The target is a hemerythrin domain-containing protein from a gammaproteobacterium. Its site is largely helical, with a short adjoining loop, and the binder is a nanobody, numbered sequentially along its chain.

Target sequence: MSSDHKRCDGFFLDAEKAASKDDWPATQQAYQEFYPSMELHFTMEEKVLFPAFEQAQGSEMGPTQVMRHEHEQMRGLMRSMQNALDAEDKDTFLGEAETLLMFMQQHNAKEEMMLYPMADQLLADKSNQVISEMQTLAEE

Starting nanobody: QVQLQESGGGLVQAGGSLRLSCAVSGISVSSADFYWYRQAPGKQRELVAIILSNGRTGYADSAKGRFTISRDNTKNTVYLQMDNLKPEDTAVYYCNATKGTRLYWGQGTQVTVSS

Co-folded model of the target and the binder:
Amino acid sequence: MSSDHKRCDGFFLDAEKAASKDDWPATQQAYQEFYPSMELHFTMEEKVLFPAFEQAQGSEMGPTQVMRHEHEQMRGLMRSMQNALDAEDKDTFLGEAETLLMFMQQHNAKEEMMLYPMADQLLADKSNQVISEMQTLAEE
Amino acid sequence: QVQLQESGGGLVQAGGSLRLSCAVSGISVSSADFYWYRQAPGKQRELVAIILSNGRTGYADSAKGRFTISRDNTKNTVYLQMDNLKPEDTAVYYCNATKGTRLYWGQGTQVTVSS
């Protein structure tokens, strides 16, 4: 999962750089790599990792509830950035990009420092199954 | 309206300890997630420690076992206890609060660790 965070970051930075140069076709091309990659990452977590964690813990109340909520906040920013891109609104796009970048980094840090280690410990017996299910979604 | 003010930095010898404070006004320390970042000259800012609104904590590998993030709800303050300091810990340390999609930053406090 952490390598997937780095891959998505690369596409995002390319879009931000292109927009700063008013190169809207290049911005659109890079953002079209970012948006589906990030949505796939959310889907792997929401459909496979989070349900497995919640079932083993016996509750949906906890760190996965916070992470699901943050996914929805990021989706909102991603849609708003797409709208700004379509309107070629540089100031809005770059401002929202800075907000989303910081929010993604903090979200990913919480997953990498807290959620993923908890999941490794809690799901040790099922780790291969969970990884396999996420890889199946990534191939779709 | 939300303000974060770091303090407690300074010069310390390797192996020593410092406690940084982040005095918070405008929001409760229990209502937001708090982060300590640091930035050494010529380097990118890096995350050091997290304390979530529910009290759970997390640490970067470079900080594990040496640094402790905590908070005092009565004083509305977040702390970073730094033990066994190394020259590599020399940086400006920043407090950050995140509530929803809003981010708030302090001005930073300099920590210098001499060998």

All structures, and all gains, losses and neutral effects, are computed estimates rather than measurements. Each design is compared with the template, the best sequence so far. Substitutions are always in the nanobody, and target residues are identified as such.

## Design 1

In the model, proline in place of Arg56 in CDR2 renders the binder stickier toward the target. Arginine only grazes target Met114 and Met118, while proline lies loosely against target Gly62, Pro63 and Met114. Nearby Leu52 gains packing on target Pro63, although Ile50 and Trp105 lose some contact. Proline may help by stiffening the loop, and it enters the template.

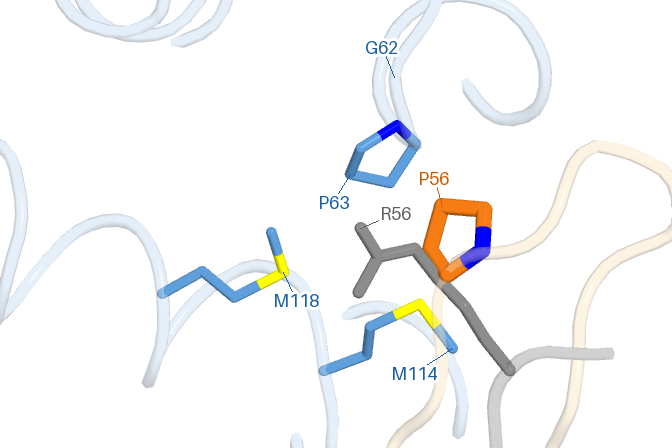
Proline in place of Arg56 near target Gly62, Pro63, Met114 and Met118, with the old side chain gray, the new one orange and the target blue. Each close-up shows one of several predicted models, with close polar atoms joined by dashes; the text goes by what most predictions agree on, which may be fewer bonds.

## Design 2

With glutamate in place of Tyr35 (CDR1), valine in place of Thr57 (CDR2) and isoleucine in place of Leu103 (CDR3), the interaction is predicted to be essentially unaffected. Glutamate gives up tyrosine's packing and its hydrogen bond to target Lys110, and Thr98 loses its bond to target Gln106. Isoleucine keeps target Met102 and adds Gln106, while position 57 stays peripheral. Gains may offset losses, and the template stands.

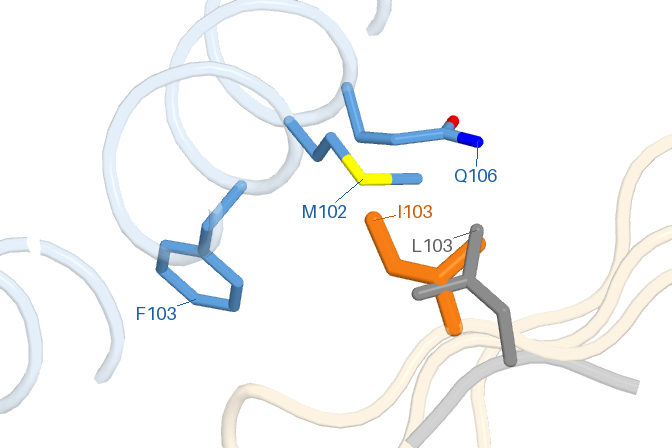
Isoleucine in place of Leu103, with target Met102, Phe103 and Gln106.

## Design 3

Computationally, the binder carrying glycine in place of Thr98 in CDR3 binds comparably to the template, which is retained. The hydrogen bond to target Gln106 disappears but seems dispensable, perhaps because Tyr37 and Asn96 also bond to that residue.

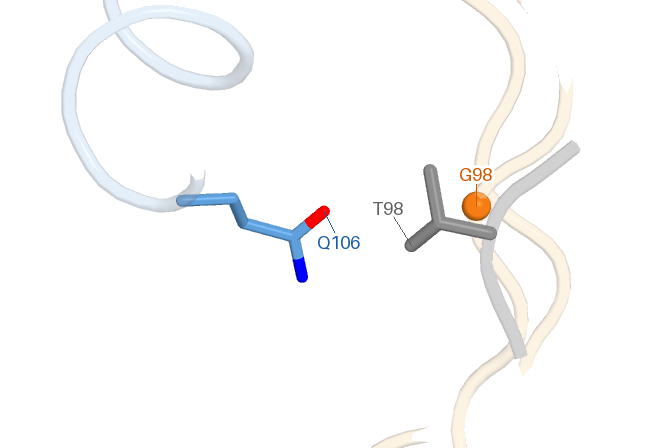
Glycine in place of Thr98, with target Gln106.

## Design 4

Aspartate in place of Gly58 in CDR2 makes the modelled binder less sticky and is dropped. Glycine lies at the edge of target Met113 and Met114. The variant has no reliable pose, but a carboxylate plausibly suits these nonpolar neighbours poorly.

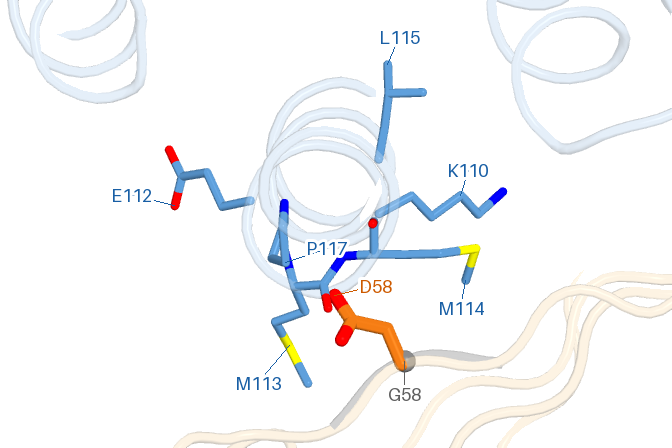
Aspartate in place of Gly58, overlaid on the template's pose, near target Lys110, Met113 and Met114.

## Design 5

With glutamate in place of Ile50 in CDR2, the interaction is predicted to be strongly disfavoured. Isoleucine packs against target Lys110, Met113 and Met114, whereas the variant cannot be placed with confidence. Burying a charge among methionines is probably costly, even with a lysine nearby. Ile50 stays.

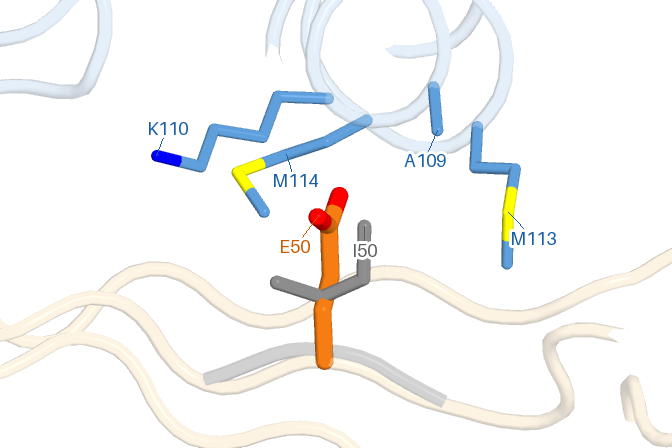
Glutamate in place of Ile50, overlaid on the template's pose, with target Ala109, Lys110, Met113 and Met114.

## Design 6

By computation, the binder with glutamine in place of Asp33 in CDR1 compares favourably with the template. Aspartate forms a salt bridge with target Lys110 but sits close to the like charge of target Glu70. Neutral glutamine instead hydrogen-bonds to Glu70 and rests against target Val66. Relief of the repulsion apparently outweighs the lost bridge, and Gln33 is carried forward.

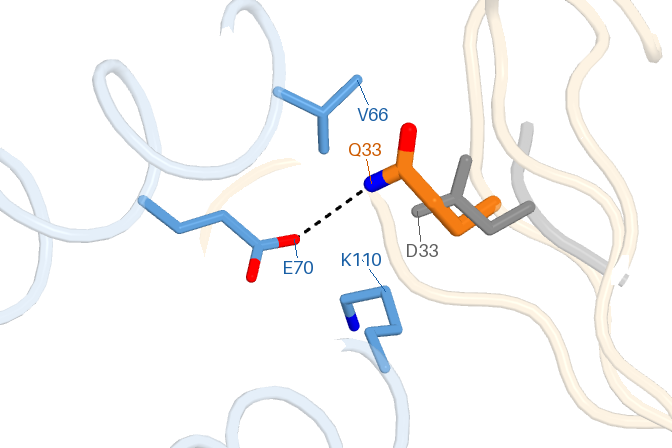
Glutamine in place of Asp33, with target Val66, Glu70 and Lys110.

## Design 7

Glycine in place of Ile50 renders the binder much less sticky in the model and is discarded. No dependable pose emerges, and glycine has no side chain to lay against target Lys110, Met113 and Met114. Together with the glutamate result, this suggests a need for nonpolar bulk here.

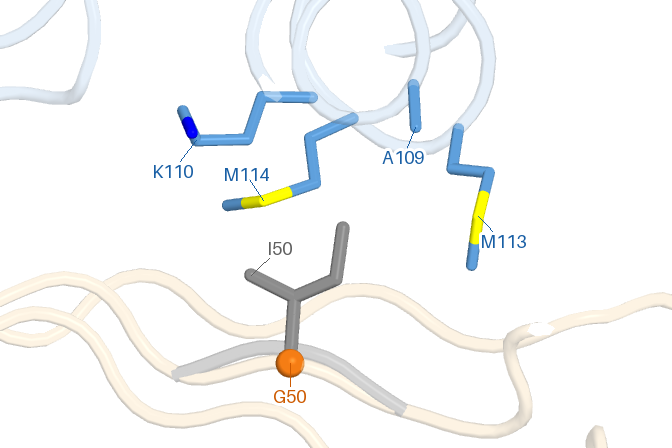
Glycine in place of Ile50, overlaid on the template's pose, with target Ala109, Lys110, Met113 and Met114.

## Design 8

With phenylalanine in place of Gln33, methionine in place of Thr57 and phenylalanine in place of Gly100 (CDR3), binding is expected to be strongly disfavoured. Phenylalanine cannot reproduce glutamine's hydrogen bond to target Glu70, and the other positions, previously in only faint contact, gain bulk. The pose is uncertain and no single substitution can be blamed. None is kept.

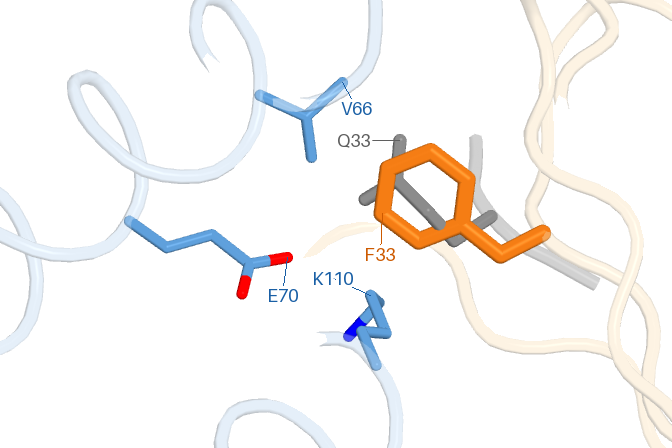
Phenylalanine in place of Gln33, with target Val66, Glu70 and Lys110.

## Design 9

Computationally, the binder carrying threonine in place of Tyr35 binds far less favourably than the template, which stands. Tyrosine packs on target Gln106 and hydrogen-bonds to target Lys110, while threonine scarcely reaches Gln106. Gln33 switches from target Val66 and Glu70 to Gln106 and Lys110, and Ile50 loses target Met113. Design 2 tolerated glutamate here in a different background, so this wider rearrangement may matter as much as the missing ring.

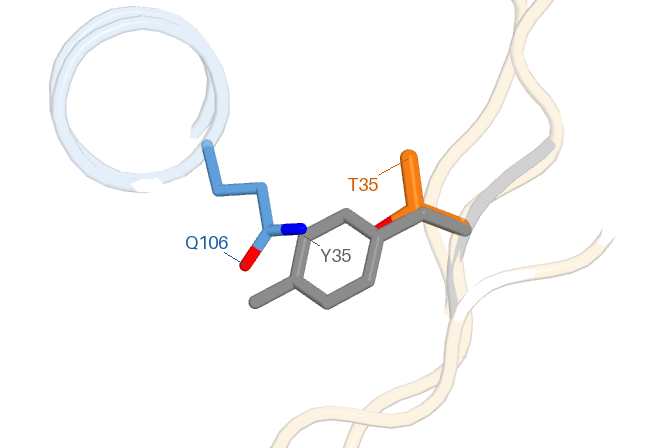
Threonine in place of Tyr35 near target Gln106, with the old binder overlaid on the new pose.

## Design 10

In the model, tryptophan in place of Asn54 in CDR2 leaves the binder less sticky. Asparagine hydrogen-bonds to target Gln65 and the backbone of target Met61 and Gly62. Tryptophan trades this for packing on target Gly62, Pro63 and Val66, while Leu52 loses its hold on Pro63 and Val66. Modest gains elsewhere apparently fail to compensate, and Asn54 stays.

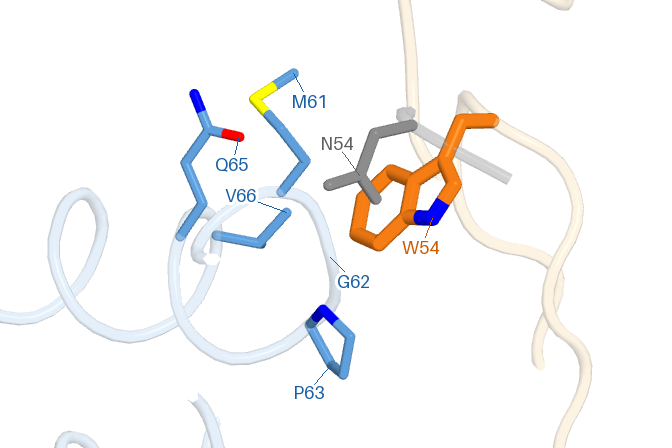
Tryptophan in place of Asn54, with target Met61, Gly62, Pro63, Gln65 and Val66.

## Design 11

With phenylalanine in place of Leu103, the interaction is predicted to be favoured. Leucine packs only on target Met102, whereas the ring also reaches target Thr99, Gln106 and the target's own Phe103. Trp105 regains target Met102, although Thr98 loses some packing. The broader side chain probably covers this helical face more fully, and it joins the template.

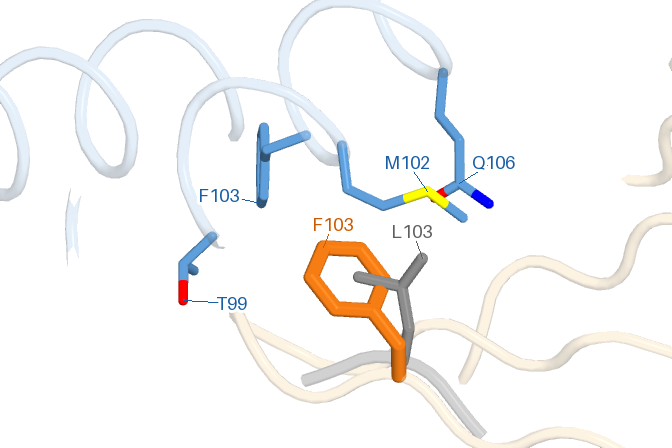
Phenylalanine in place of Leu103, with target Thr99, Met102, Phe103 and Gln106.

## Design 12

The binder carrying isoleucine in place of Thr57 is computed to bind comparably to the template and is not adopted. Either side chain only brushes target Met114, so added hydrophobicity seems to have little to act on.

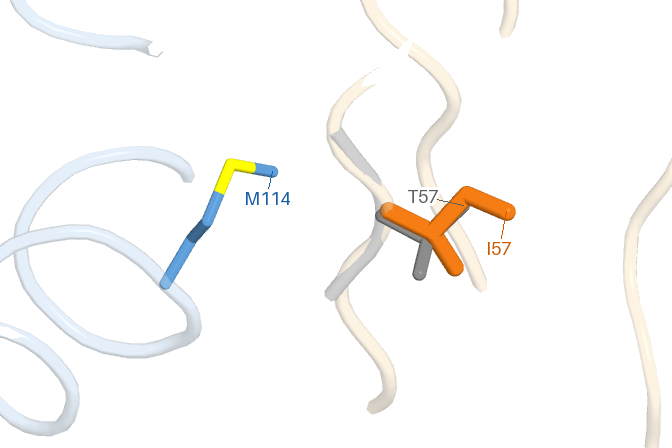
Isoleucine in place of Thr57, with target Met114.

## Design 13

Serine in place of Thr57 makes the modelled binder neither more nor less sticky. Contact with target Met114 stays slight, and Pro56 loses packing on target Pro63 at no evident cost. The template is unchanged.

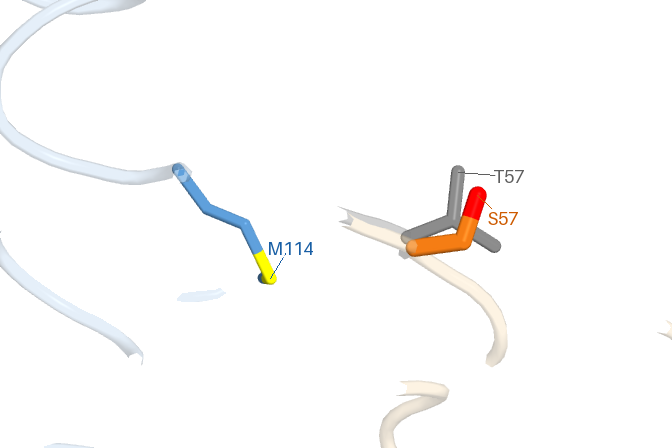
Serine in place of Thr57, with target Met114.

## Design 14

With valine in place of Thr101 in CDR3, the interaction is expected to be unaffected. These similarly sized residues both pack against target Leu77 and Phe103, so exchanging a hydroxyl for a methyl reaches no new surface. Thr101 remains.

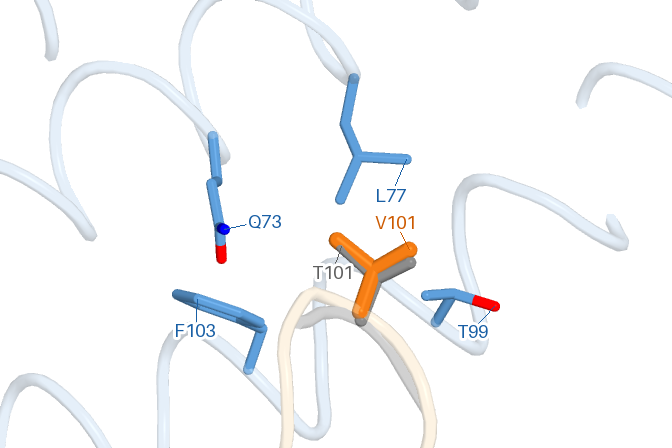
Valine in place of Thr101, with target Gln73, Leu77, Thr99 and Phe103.

## Design 15

Computationally, the binder with methionine in place of Phe34 (CDR1), aspartate in place of Gly100 and isoleucine in place of Thr101 binds more favourably than the template. Position 34 makes no stable target contact before or after, and Asp100 only grazes target Gln73. Isoleucine retains target Leu77 and Phe103 and extends to Gln73, while Thr98 regains packing on target Phe103. Longer reach at position 101 is a plausible contributor, but no substitution is isolated. All three are carried forward.

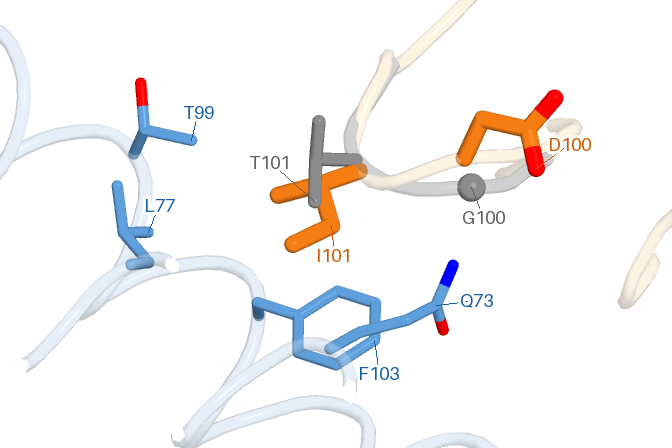
Isoleucine in place of Thr101 and aspartate in place of Gly100, with target Gln73, Leu77, Thr99 and Phe103.

## Design 16

On the updated template, isoleucine in place of Thr57 leaves predicted stickiness about the same. The position still lies at the fringe of target Met114, and threonine is kept.

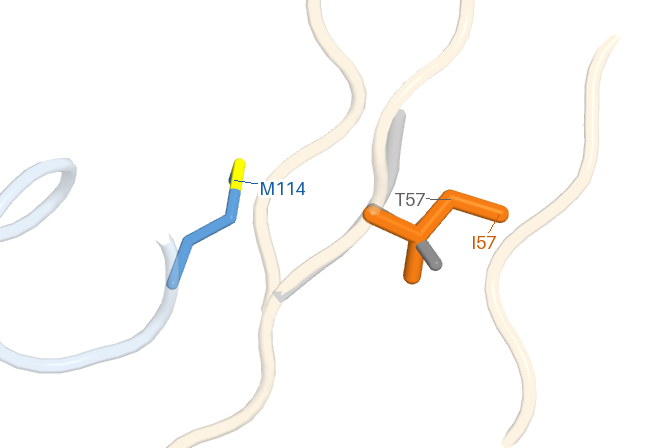
Isoleucine in place of Thr57 on the updated template, with target Met114.

## Design 17

With alanine in place of Gly58, the modelled interaction is essentially unaffected. The methyl group firms up glycine's faint contact with target Met113 and Met114, and Pro56 gains Met114, but Ile50 loses it. Packing seems merely redistributed, and the template stands.

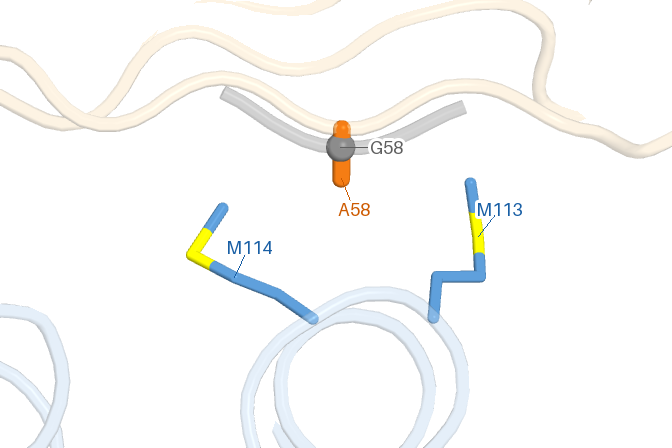
Alanine in place of Gly58, with target Met113 and Met114.

## The resulting nanobody

Design 15 is the best overall, carrying Gln33, Met34, Pro56, Asp100, Ile101 and Phe103. It is predicted to bind far better than the starting nanobody, with a confidently modelled interface.

Final sequence: QVQLQESGGGLVQAGGSLRLSCAVSGISVSSAQMYWYRQAPGKQRELVAIILSNGPTGYADSAKGRFTISRDNTKNTVYLQMDNLKPEDTAVYYCNATKDIRFYWGQGTQVTVSS

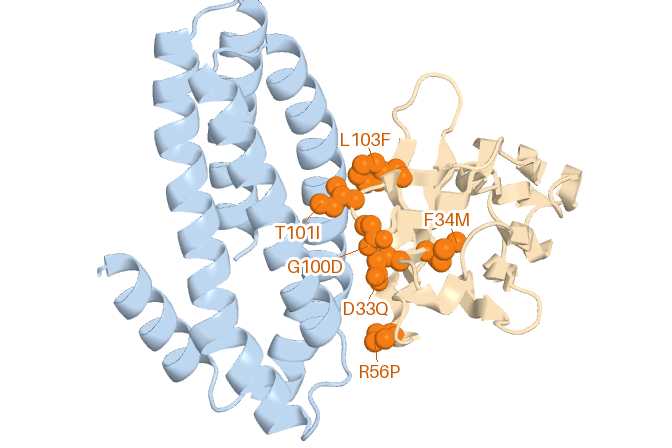
The final complex, with the target pale blue, the binder pale orange and side chains that differ from the start as orange spheres.

## What the target asks of a binder

The predictions favour nonpolar bulk on two helical patches. Binder Leu47, Ile50 and Leu52 cover the region around target Met113 and Met114, with Ile50 especially sensitive to replacement. Binder Ile101, Phe103 and Trp105 cover target Leu77, Met102 and Phe103, and an aromatic ring outperforms leucine at binder position 103.

Between these patches, the models place hydrogen bonds from binder Tyr37, Asn96 and Thr98 to target Gln106, the last being dispensable, and from binder Tyr35 to target Lys110. At the target loop, they favour a small hydrogen-bonding residue at binder position 54 and proline at 56. Near target Glu70, neutral glutamine is preferred to aspartate at binder position 33, while position 57 tolerates several side chains.

The predictions argue against acidic residues at binder positions 50 and 58, beside the target methionines. They also disfavour glycine at 50, threonine at 35 and tryptophan at 54.